The starting design is a 122-residue nanobody (VHH) that the model cannot place with any confidence on its target, a prokaryotic dksA/traR C4-type zinc finger from Bremerella.

Target sequence: MARTVAKCEICREWIDAERLEAVPGTRLCREHAEQINQYGGEFLTVAREDRTSKSGSLKINIGGVTTERVPNQKAMDQLRDDYEMQLDDD

Starting design: QVQLAESGGGLVQAGGSLRLSCAASGRTESLKYMGWFRQAPGKERDFVAGINLYGGITYYADSVKGRFTITRDNYKNTLYLQMDSLKPEDTAVYYCKGLERDYDGGQKRKVWGQGTLVTVSS

Computed backbone of the complex, before any changes:
Amino acid sequence: MARTVAKCEICREWIDAERLEAVPGTRLCREHAEQINQYGGEFLTVAREDRTSKSGSLKINIGGVTTERVPNQKAMDQLRDDYEMQLDDD
Amino acid sequence: QVQLAESGGGLVQAGGSLRLSCAASGRTESLKYMGWFRQAPGKERDFVAGINLYGGITYYADSVKGRFTITRDNYKNTLYLQMDSLKPEDTAVYYCKGLERDYDGGQKRKVWGQGTLVTVSS
Repeated sequence: MARTVAKCEICREWIDAERLEAVPGTRLCREHAEQINQYGGEFLTVAREDRTSKSGSLKINIGGVTTERVPNQKAMDQLRDDYEMQLDDD
Repeated sequence: QVQLAESGGGLVQAGGSLRLSCAASGRTESLKYMGWFRQAPGKERDFVAGINLYGGITYYADSVKGRFTITRDNYKNTLYLQMDSLKPEDTAVYYCKGLERDYDGGQKRKVWGQGTLVTVSS
């Protein structure tokens, strides 16, 4: 079977295959996925009326209310800043 | 504009301690991150420790974990680096670095202090 491959959007290291299978839509290696929890995690859960699905979103039903998992872009930006703070890139 | 001024460097015997300070002045509300780098003679400048100013989350280079502690004084806009169990390898000029943003998604600007020399004698 073909295997999905992707790189961490923060450090550009390969994301291990087990994580890619276990966490659909992940953009982070295990290390950075742990760190982003301090900013609320890689995904947000939003409650939605049945209207339109977002591209790349996962839908999750909770208690009869339609919910959707969306990327947490603010947390991603904050994590990226944290990583870049540690670089001496002149 | 933000300005950074380091102080607290000096000569110390191996095994000793020093505390460095980095005072931030000017438009400090734009600061999002502060940290310390060091440069030993003939070497590249390396990351030492940093703190994000959103939630006070700290980061350390492996070479200083357990010996150095970074803290921030919320009232004075001052960053500290407590350096314990100092080794001759810690000898370097220590620089304070800040990152500014005007707003989320805005351009980041780097600011550096002038540096403070730490010499650790054996």

All structures and binding effects here are model predictions, with no experiment behind them. Residues are numbered sequentially along each chain, not by an antibody scheme. Swaps are always in the nanobody, and each design is made from and compared with the working design, the best one so far.

Mutant N52Y+K97Y; predicted target binding is diminished. The swaps put bulky aromatic rings in place of a small amide in CDR2 and a positive charge in CDR3. Neither this design nor the start has a reliable pose, so no contact explains the drop, and both swaps are discarded.

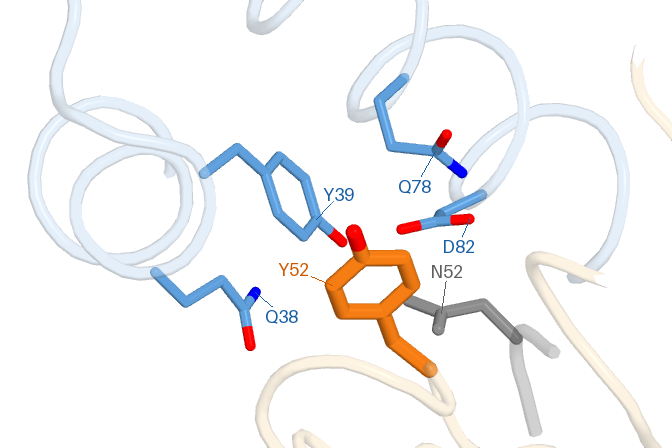
N52Y near target Q38, Y39, Q78 and D82, with the old side chain in gray, the new one in orange and target residues in blue. Dashes in these pictures mark polar contacts in a single prediction; the description keeps to bonds found in a majority of the models.

Scored R101Y+K110A. Predicted verdict: neutral. Two positive charges leave CDR3, one for an aromatic ring and one for a methyl group. The nanobody still finds no settled position, so the tie says little about either site. The start remains the working design.

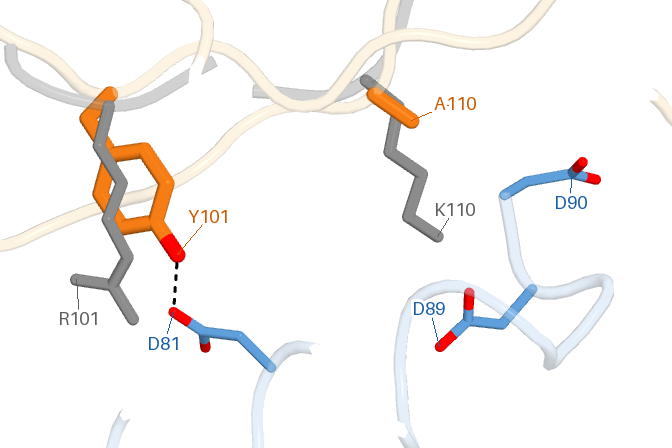
R101Y+K110A, with target D81, D89 and D90.

The G50R+Y54W+K110D variant's affinity for the target is estimated to be lower than that of the working design. CDR2 gains a long cation and a larger ring, while the charge at 110 in CDR3 is reversed. An added carboxylate could be unwelcome on a target this rich in acidic residues, but with three swaps and no trustworthy pose that is only a guess. None is kept.

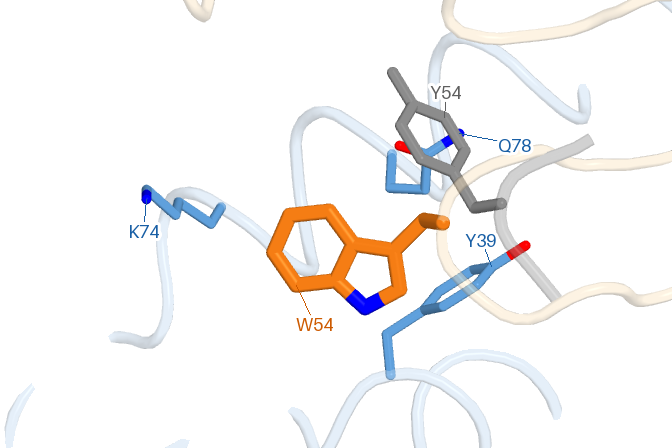
Y54W, with target Y39, K74 and Q78.

Mutant Y54F+I57V; binding is predicted to be preserved. These conservative CDR2 swaps remove a hydroxyl and a methyl group. The placement stays uncertain, and the working design is unchanged.

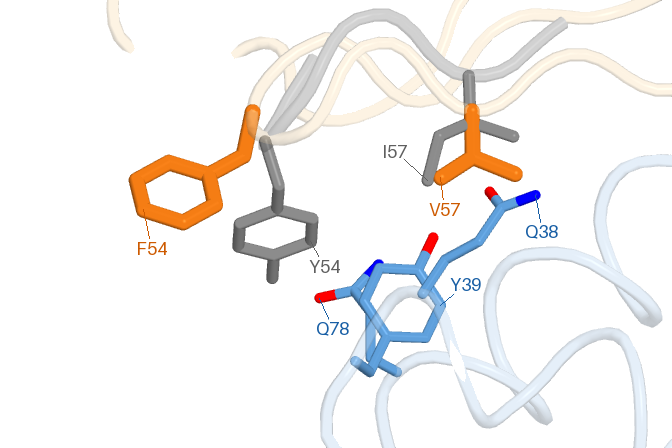
Y54F+I57V, with target Q38, Y39 and Q78.

Scored L99M+K110R. Predicted verdict: gain. The nanobody now takes a definite position against the target's C-terminal helix and tail. In CDR3, M99 lies against target D81 and M85, and R110 rests on target D89 and forms a salt bridge with it. Methionine's flexible, unbranched chain may fit the helix surface more easily than leucine, and arginine offers a carboxylate a broad hydrogen-bonding group. The two swaps share the credit and are carried forward together.

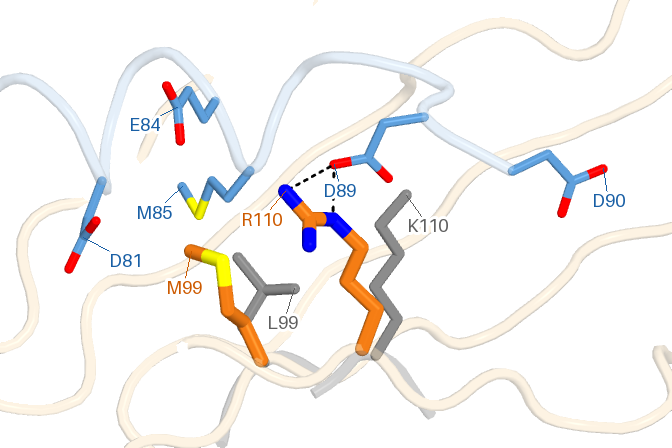
L99M+K110R, with target D81, E84, M85, D89 and D90.

The N52G+D104E variant's affinity is estimated to be far lower than that of the working design. In CDR2, the amide of N52 hydrogen-bonds to both target Y39 and D82, linking two helical segments, and in CDR3, D104 pairs with target K74. With the swaps, the defined pose is gone. Glutamate keeps the charge at 104, whereas glycine cannot replace either side-chain bond, so N52G is the likelier cause, though it is not tested alone. Both are dropped.

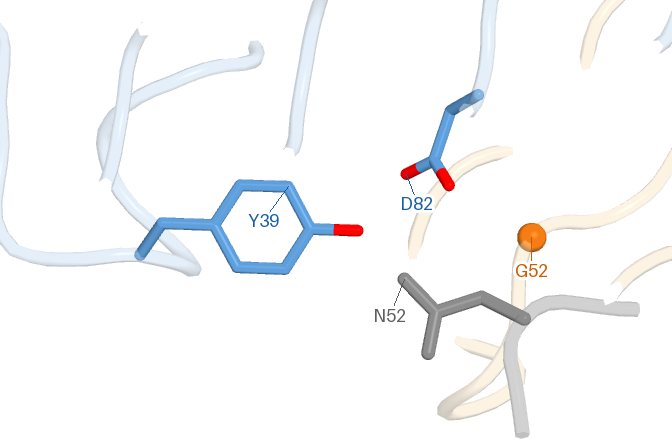
N52G, with target Y39 and D82.

Mutant I57A+Y59R; modelled binding is diminished. Both positions are in CDR2. In the working design, I57 leans on target Q38 and Y39, while Y59 covers target D82, M85 and Q86 and hydrogen-bonds to D82. The variant has no dependable pose. Alanine offers much less surface and arginine lacks tyrosine's ring, so lost packing is a plausible cause that an extra positive charge does not make up for. The working design stands.

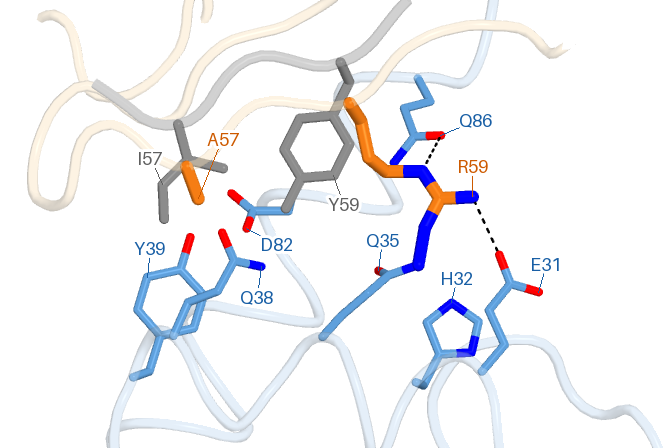
I57A+Y59R, with target E31, H32, Q35, Q38, Y39, D82 and Q86.

Scored Y33K+D104G. Predicted verdict: neutral. Y33, in CDR1, sits against target D81, D82 and M85 and hydrogen-bonds to D82 and the backbone of Q78. Lysine covers the same three residues, bonds to Q78 and makes a salt bridge with D82. G104 gives up the pairing with target K74.

Elsewhere, binder K32 gains a salt bridge to target D81 as binder R101 loses one, binder N52 trades target D82 for Q78, and binder K97 reaches the backbone of target E84. The exchanges appear to cancel, which suggests that neither the ring at 33 nor the K74 bridge is essential. The swaps are not kept.

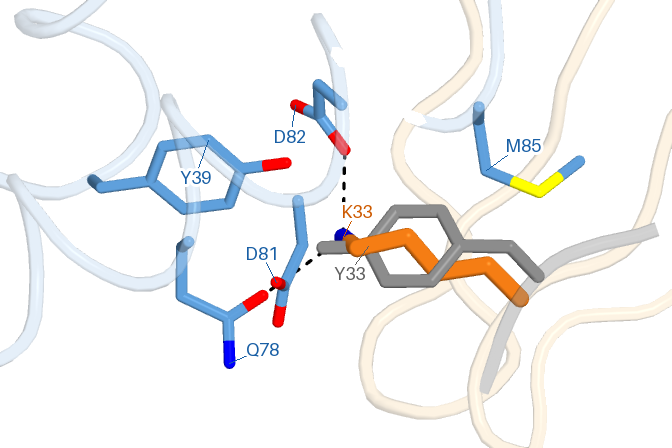
Y33K, with target Y39, Q78, D81, D82 and M85.

The Y33G+N52Y variant's affinity is estimated to fall below that of the working design. Both original side chains hydrogen-bond to target D82, and once they are replaced the model no longer settles on a pose. Glycine probably leaves a gap over target D81 and M85, and tyrosine may be too large for the space between target Y39 and D82. Either could be responsible, and both are set aside.

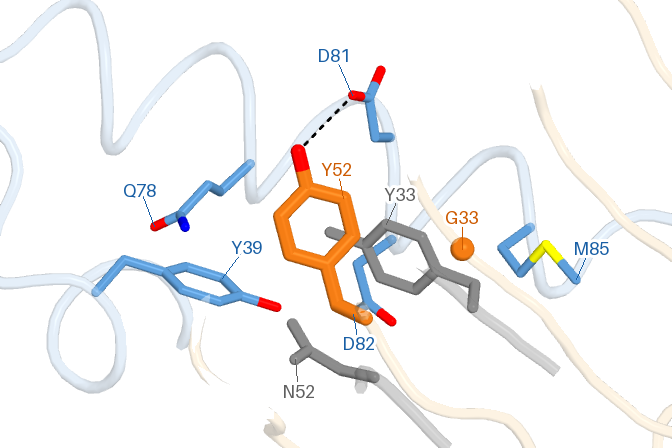
Y33G+N52Y, with target Y39, Q78, D81, D82 and M85.

Mutant Y33L+K108R; computed binding is preserved. L33 still covers target D81, D82 and M85, without tyrosine's hydrogen bonds. In CDR3, K108 bridges target D81 and E84, whereas R108 keeps only the D81 bridge and lies against target R80 and D81. Binder Y59 loses its bond to target D82, and binder K97 gains one to the backbone of target M85. Covering the helix from position 33 seems to matter more than any particular hydrogen bond. The working design stays.

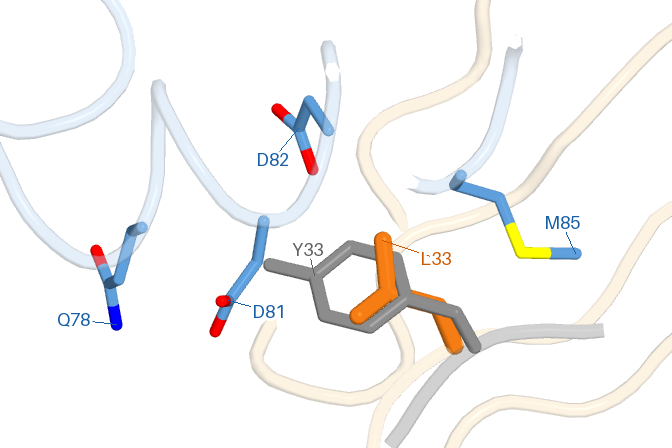
Y33L, with target Q78, D81, D82 and M85.

Scored Y59W+K97R. Predicted verdict: neutral. Tryptophan spans the same target patch as Y59, namely D82, M85 and Q86, but makes no hydrogen bond to D82, and binder N52 loses its bond there too. K97 bonds to the backbone of target L87 and pairs with target D89; R97 gives up the salt bridge and bonds to the backbone of both M85 and L87. An aromatic ring at 59 and a long cation at 97 seem able to do much the same jobs in either form. Neither swap is adopted.

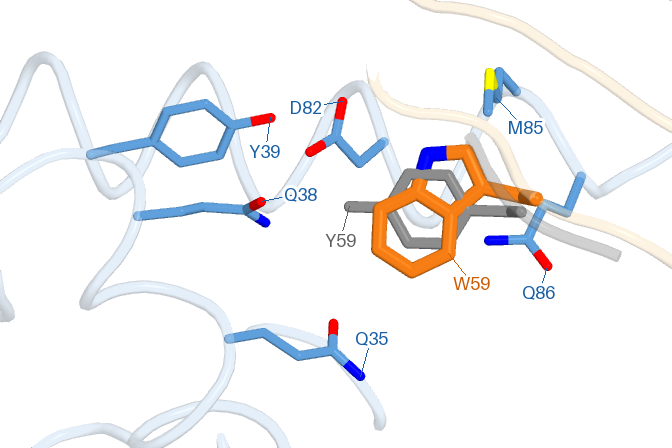
Y59W, with target Q35, Q38, Y39, D82, M85 and Q86.

The G50I+N52L+Y59N variant's affinity is estimated to be far below that of the working design. All three swaps are in CDR2, and together they leave the nanobody without a clear pose. G50 only grazes target M85, but a branched side chain there could crowd the helix. Leucine is near asparagine's size yet cannot hydrogen-bond to target Y39 or D82, and N59 lacks the ring that covers target M85 and Q86. These effects cannot be separated, and all three swaps are discarded.

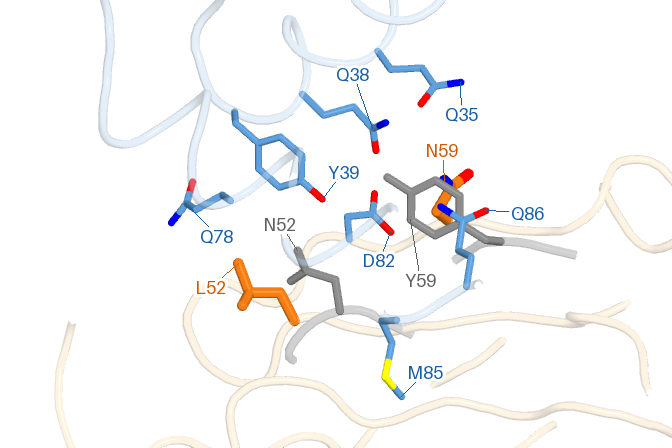
N52L+Y59N, with target Q35, Q38, Y39, Q78, D82, M85 and Q86.

Mutant N52T+Y54K+R110K; predicted binding is diminished. The shorter T52 only brushes target Y39, D82 and M85, losing asparagine's hydrogen bonds. Y54 makes slight contact with target Q78, whereas K54 brings a positive charge close to target K74. K110 keeps both the packing and the salt bridge with target D89, so the contacts point toward the lost bonds and likely repulsion in CDR2. The working design is retained.

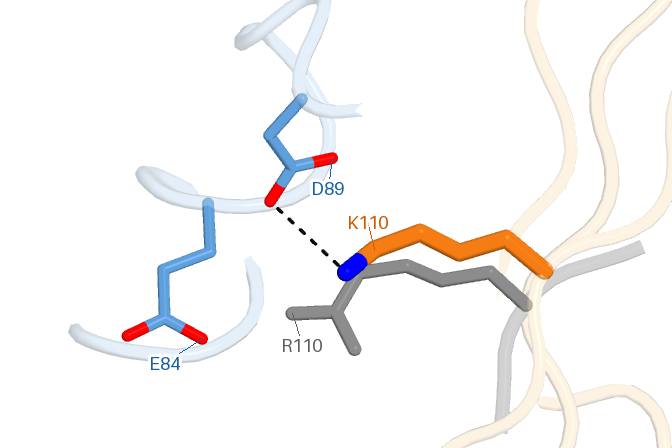
R110K, with target E84 and D89.

Scored K32R+Y33N. Predicted verdict: gain. In CDR1, neither lysine nor arginine at 32 holds a steady contact. N33 keeps the packing against target D81 and M85 and the hydrogen bond to D82, but gives up the bond to the Q78 backbone. Binder K97 adds backbone bonds to target E84 and M85, and binder M99 now reaches E84, while binder N52 loses its bond to target D82. The smaller residue at 33 may let CDR3 settle closer to the end of the helix, although neither swap is tested alone. This becomes the working design.

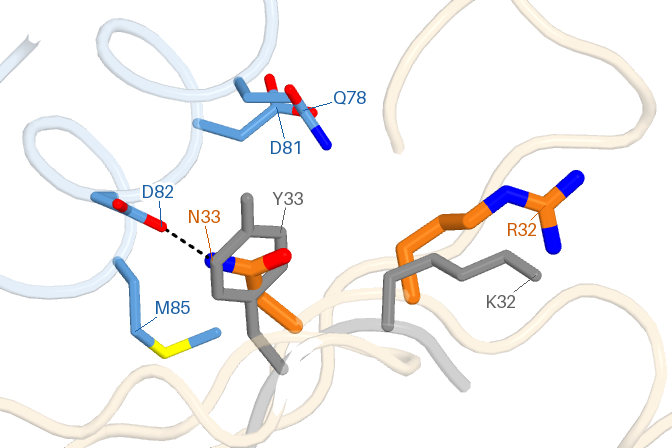
K32R+Y33N, with target Q78, D81, D82 and M85.

The S30D+N33H+D104Y variant's affinity is estimated to be lower than that of the working design. H33 reproduces the contacts of N33, and positions 30 in CDR1 and 104 in CDR3 have no steady contact before or after, so the swapped residues' own contacts do not explain the result. The losses lie elsewhere: binder Y59 drops its bond to target D82, and binder R101 and K108 lose salt bridges to target D81 and E84 respectively, though K108 gains packing against D81. A small shift in seating may be the cause. The swaps are dropped.

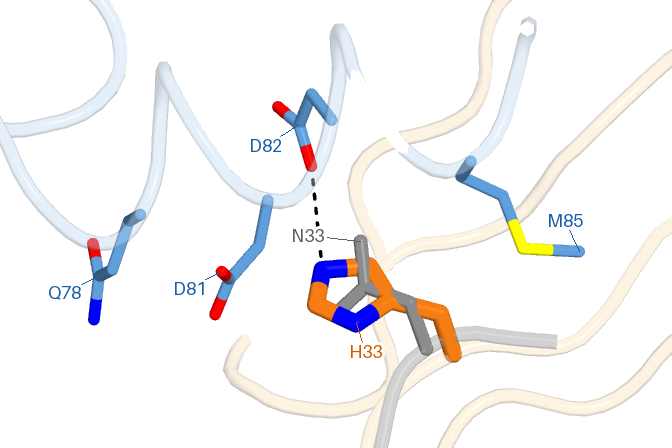
N33H, with target Q78, D81, D82 and M85.

Mutant Y54D+G55S+Y103D; predicted binding is enhanced. In CDR2, G55 has no lasting contact, whereas S55 rests against target Y39 and hydrogen-bonds to it. D54 makes only a glancing contact with target Q78, where Y54 now makes no steady one, and position 103 in CDR3 has none with either residue.

Binder R32 gains a salt bridge with target D81, and binder N52 packs against target D82 and recovers its bond to it. In exchange, binder Y59 loses its bond to D82, and binder K97 loses its links to the target E84 backbone and to D89. The serine hydroxyl is the most direct explanation, but it is not isolated, and all three swaps are carried forward.

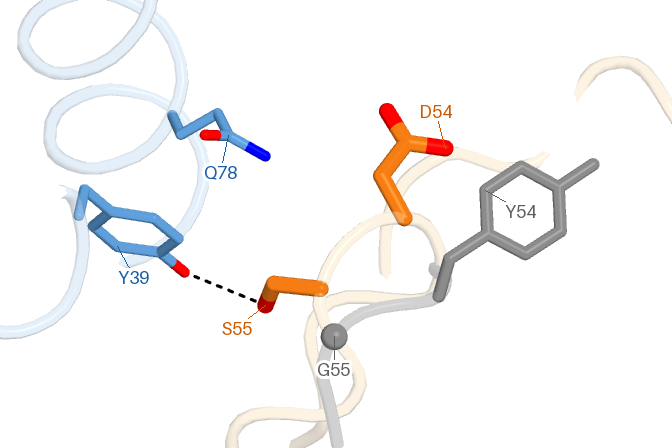
Y54D+G55S, with target Y39 and Q78.

Scored R32K+N52K. Predicted verdict: a large loss. K32 does not hold arginine's salt bridge with target D81. K52 pairs with target D82, bonds to the Q78 backbone and lies against Y39, but lacks asparagine's hydrogen bond to Y39. Around it, binder N33 loses its packing on target D81 and its bond to D82, and binder S55 loses its bond to target Y39. Binder K97 regains its links to target E84 and D89, and binder R101 pairs with target D81, apparently without compensating. The long lysine at 52 may disrupt a network of short polar side chains, with R32K possibly adding to the cost. Neither swap is kept.

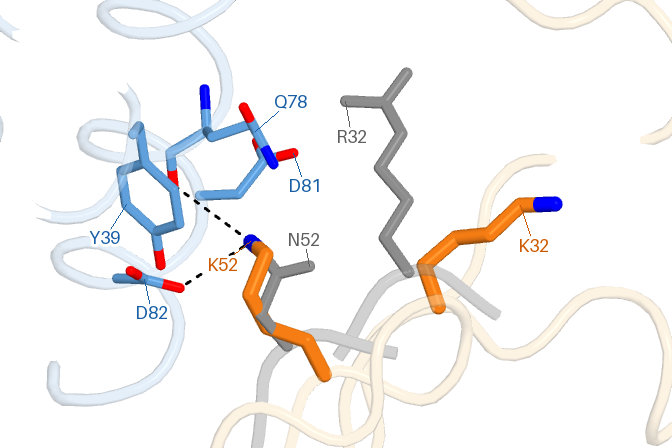
R32K+N52K, with target Y39, Q78, D81 and D82.

The best design overall carries K32R+Y33N+Y54D+G55S+L99M+Y103D+K110R. It is predicted to bind far better than the start, and its modelled interface is moderately confident.

Final design: QVQLAESGGGLVQAGGSLRLSCAASGRTESLRNMGWFRQAPGKERDFVAGINLDSGITYYADSVKGRFTITRDNYKNTLYLQMDSLKPEDTAVYYCKGMERDDDGGQKRRVWGQGTLVTVSS

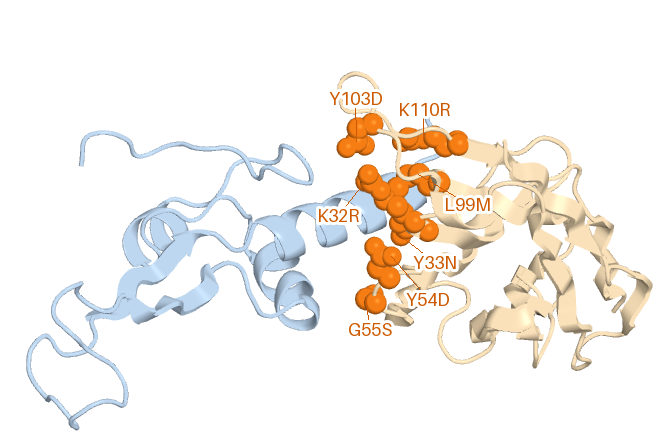
The whole final complex, with the target in pale blue, the nanobody in pale orange and the side chains that differ from the start as orange spheres.

The predictions favor a binder that covers the target's acidic helix from D81 to Q86, follows the tail to D89 and also holds target Q38 and Y39. Long cations suit the acidic groups: binder R32 meets target D81, K108 meets D81 and E84, R110 meets D89, and framework R45 meets D88. Binder K97 hydrogen-bonds to the backbone where the helix ends. Packing comes from binder M99 and an aromatic residue at 59 around target M85, I57 against target Q38 and Y39, and framework F37 and F47 at target Q86, with F37 extending to L87 and D88.

Around target Y39 and D82, the model prefers short polar side chains, namely binder N33, N52 and S55. Position 33 tolerates several residues that cover the helix, whereas every design that replaces N52 fares worse, though always alongside other swaps. With the same caveat, the predictions argue against glycine at 33, bulk at 50, a smaller residue at 57 together with loss of the ring at 59, and a positive charge at 54 near target K74. Even on this acidic surface, a new salt bridge is not predicted to pay when the neighboring hydrogen bonds and packing are lost with it.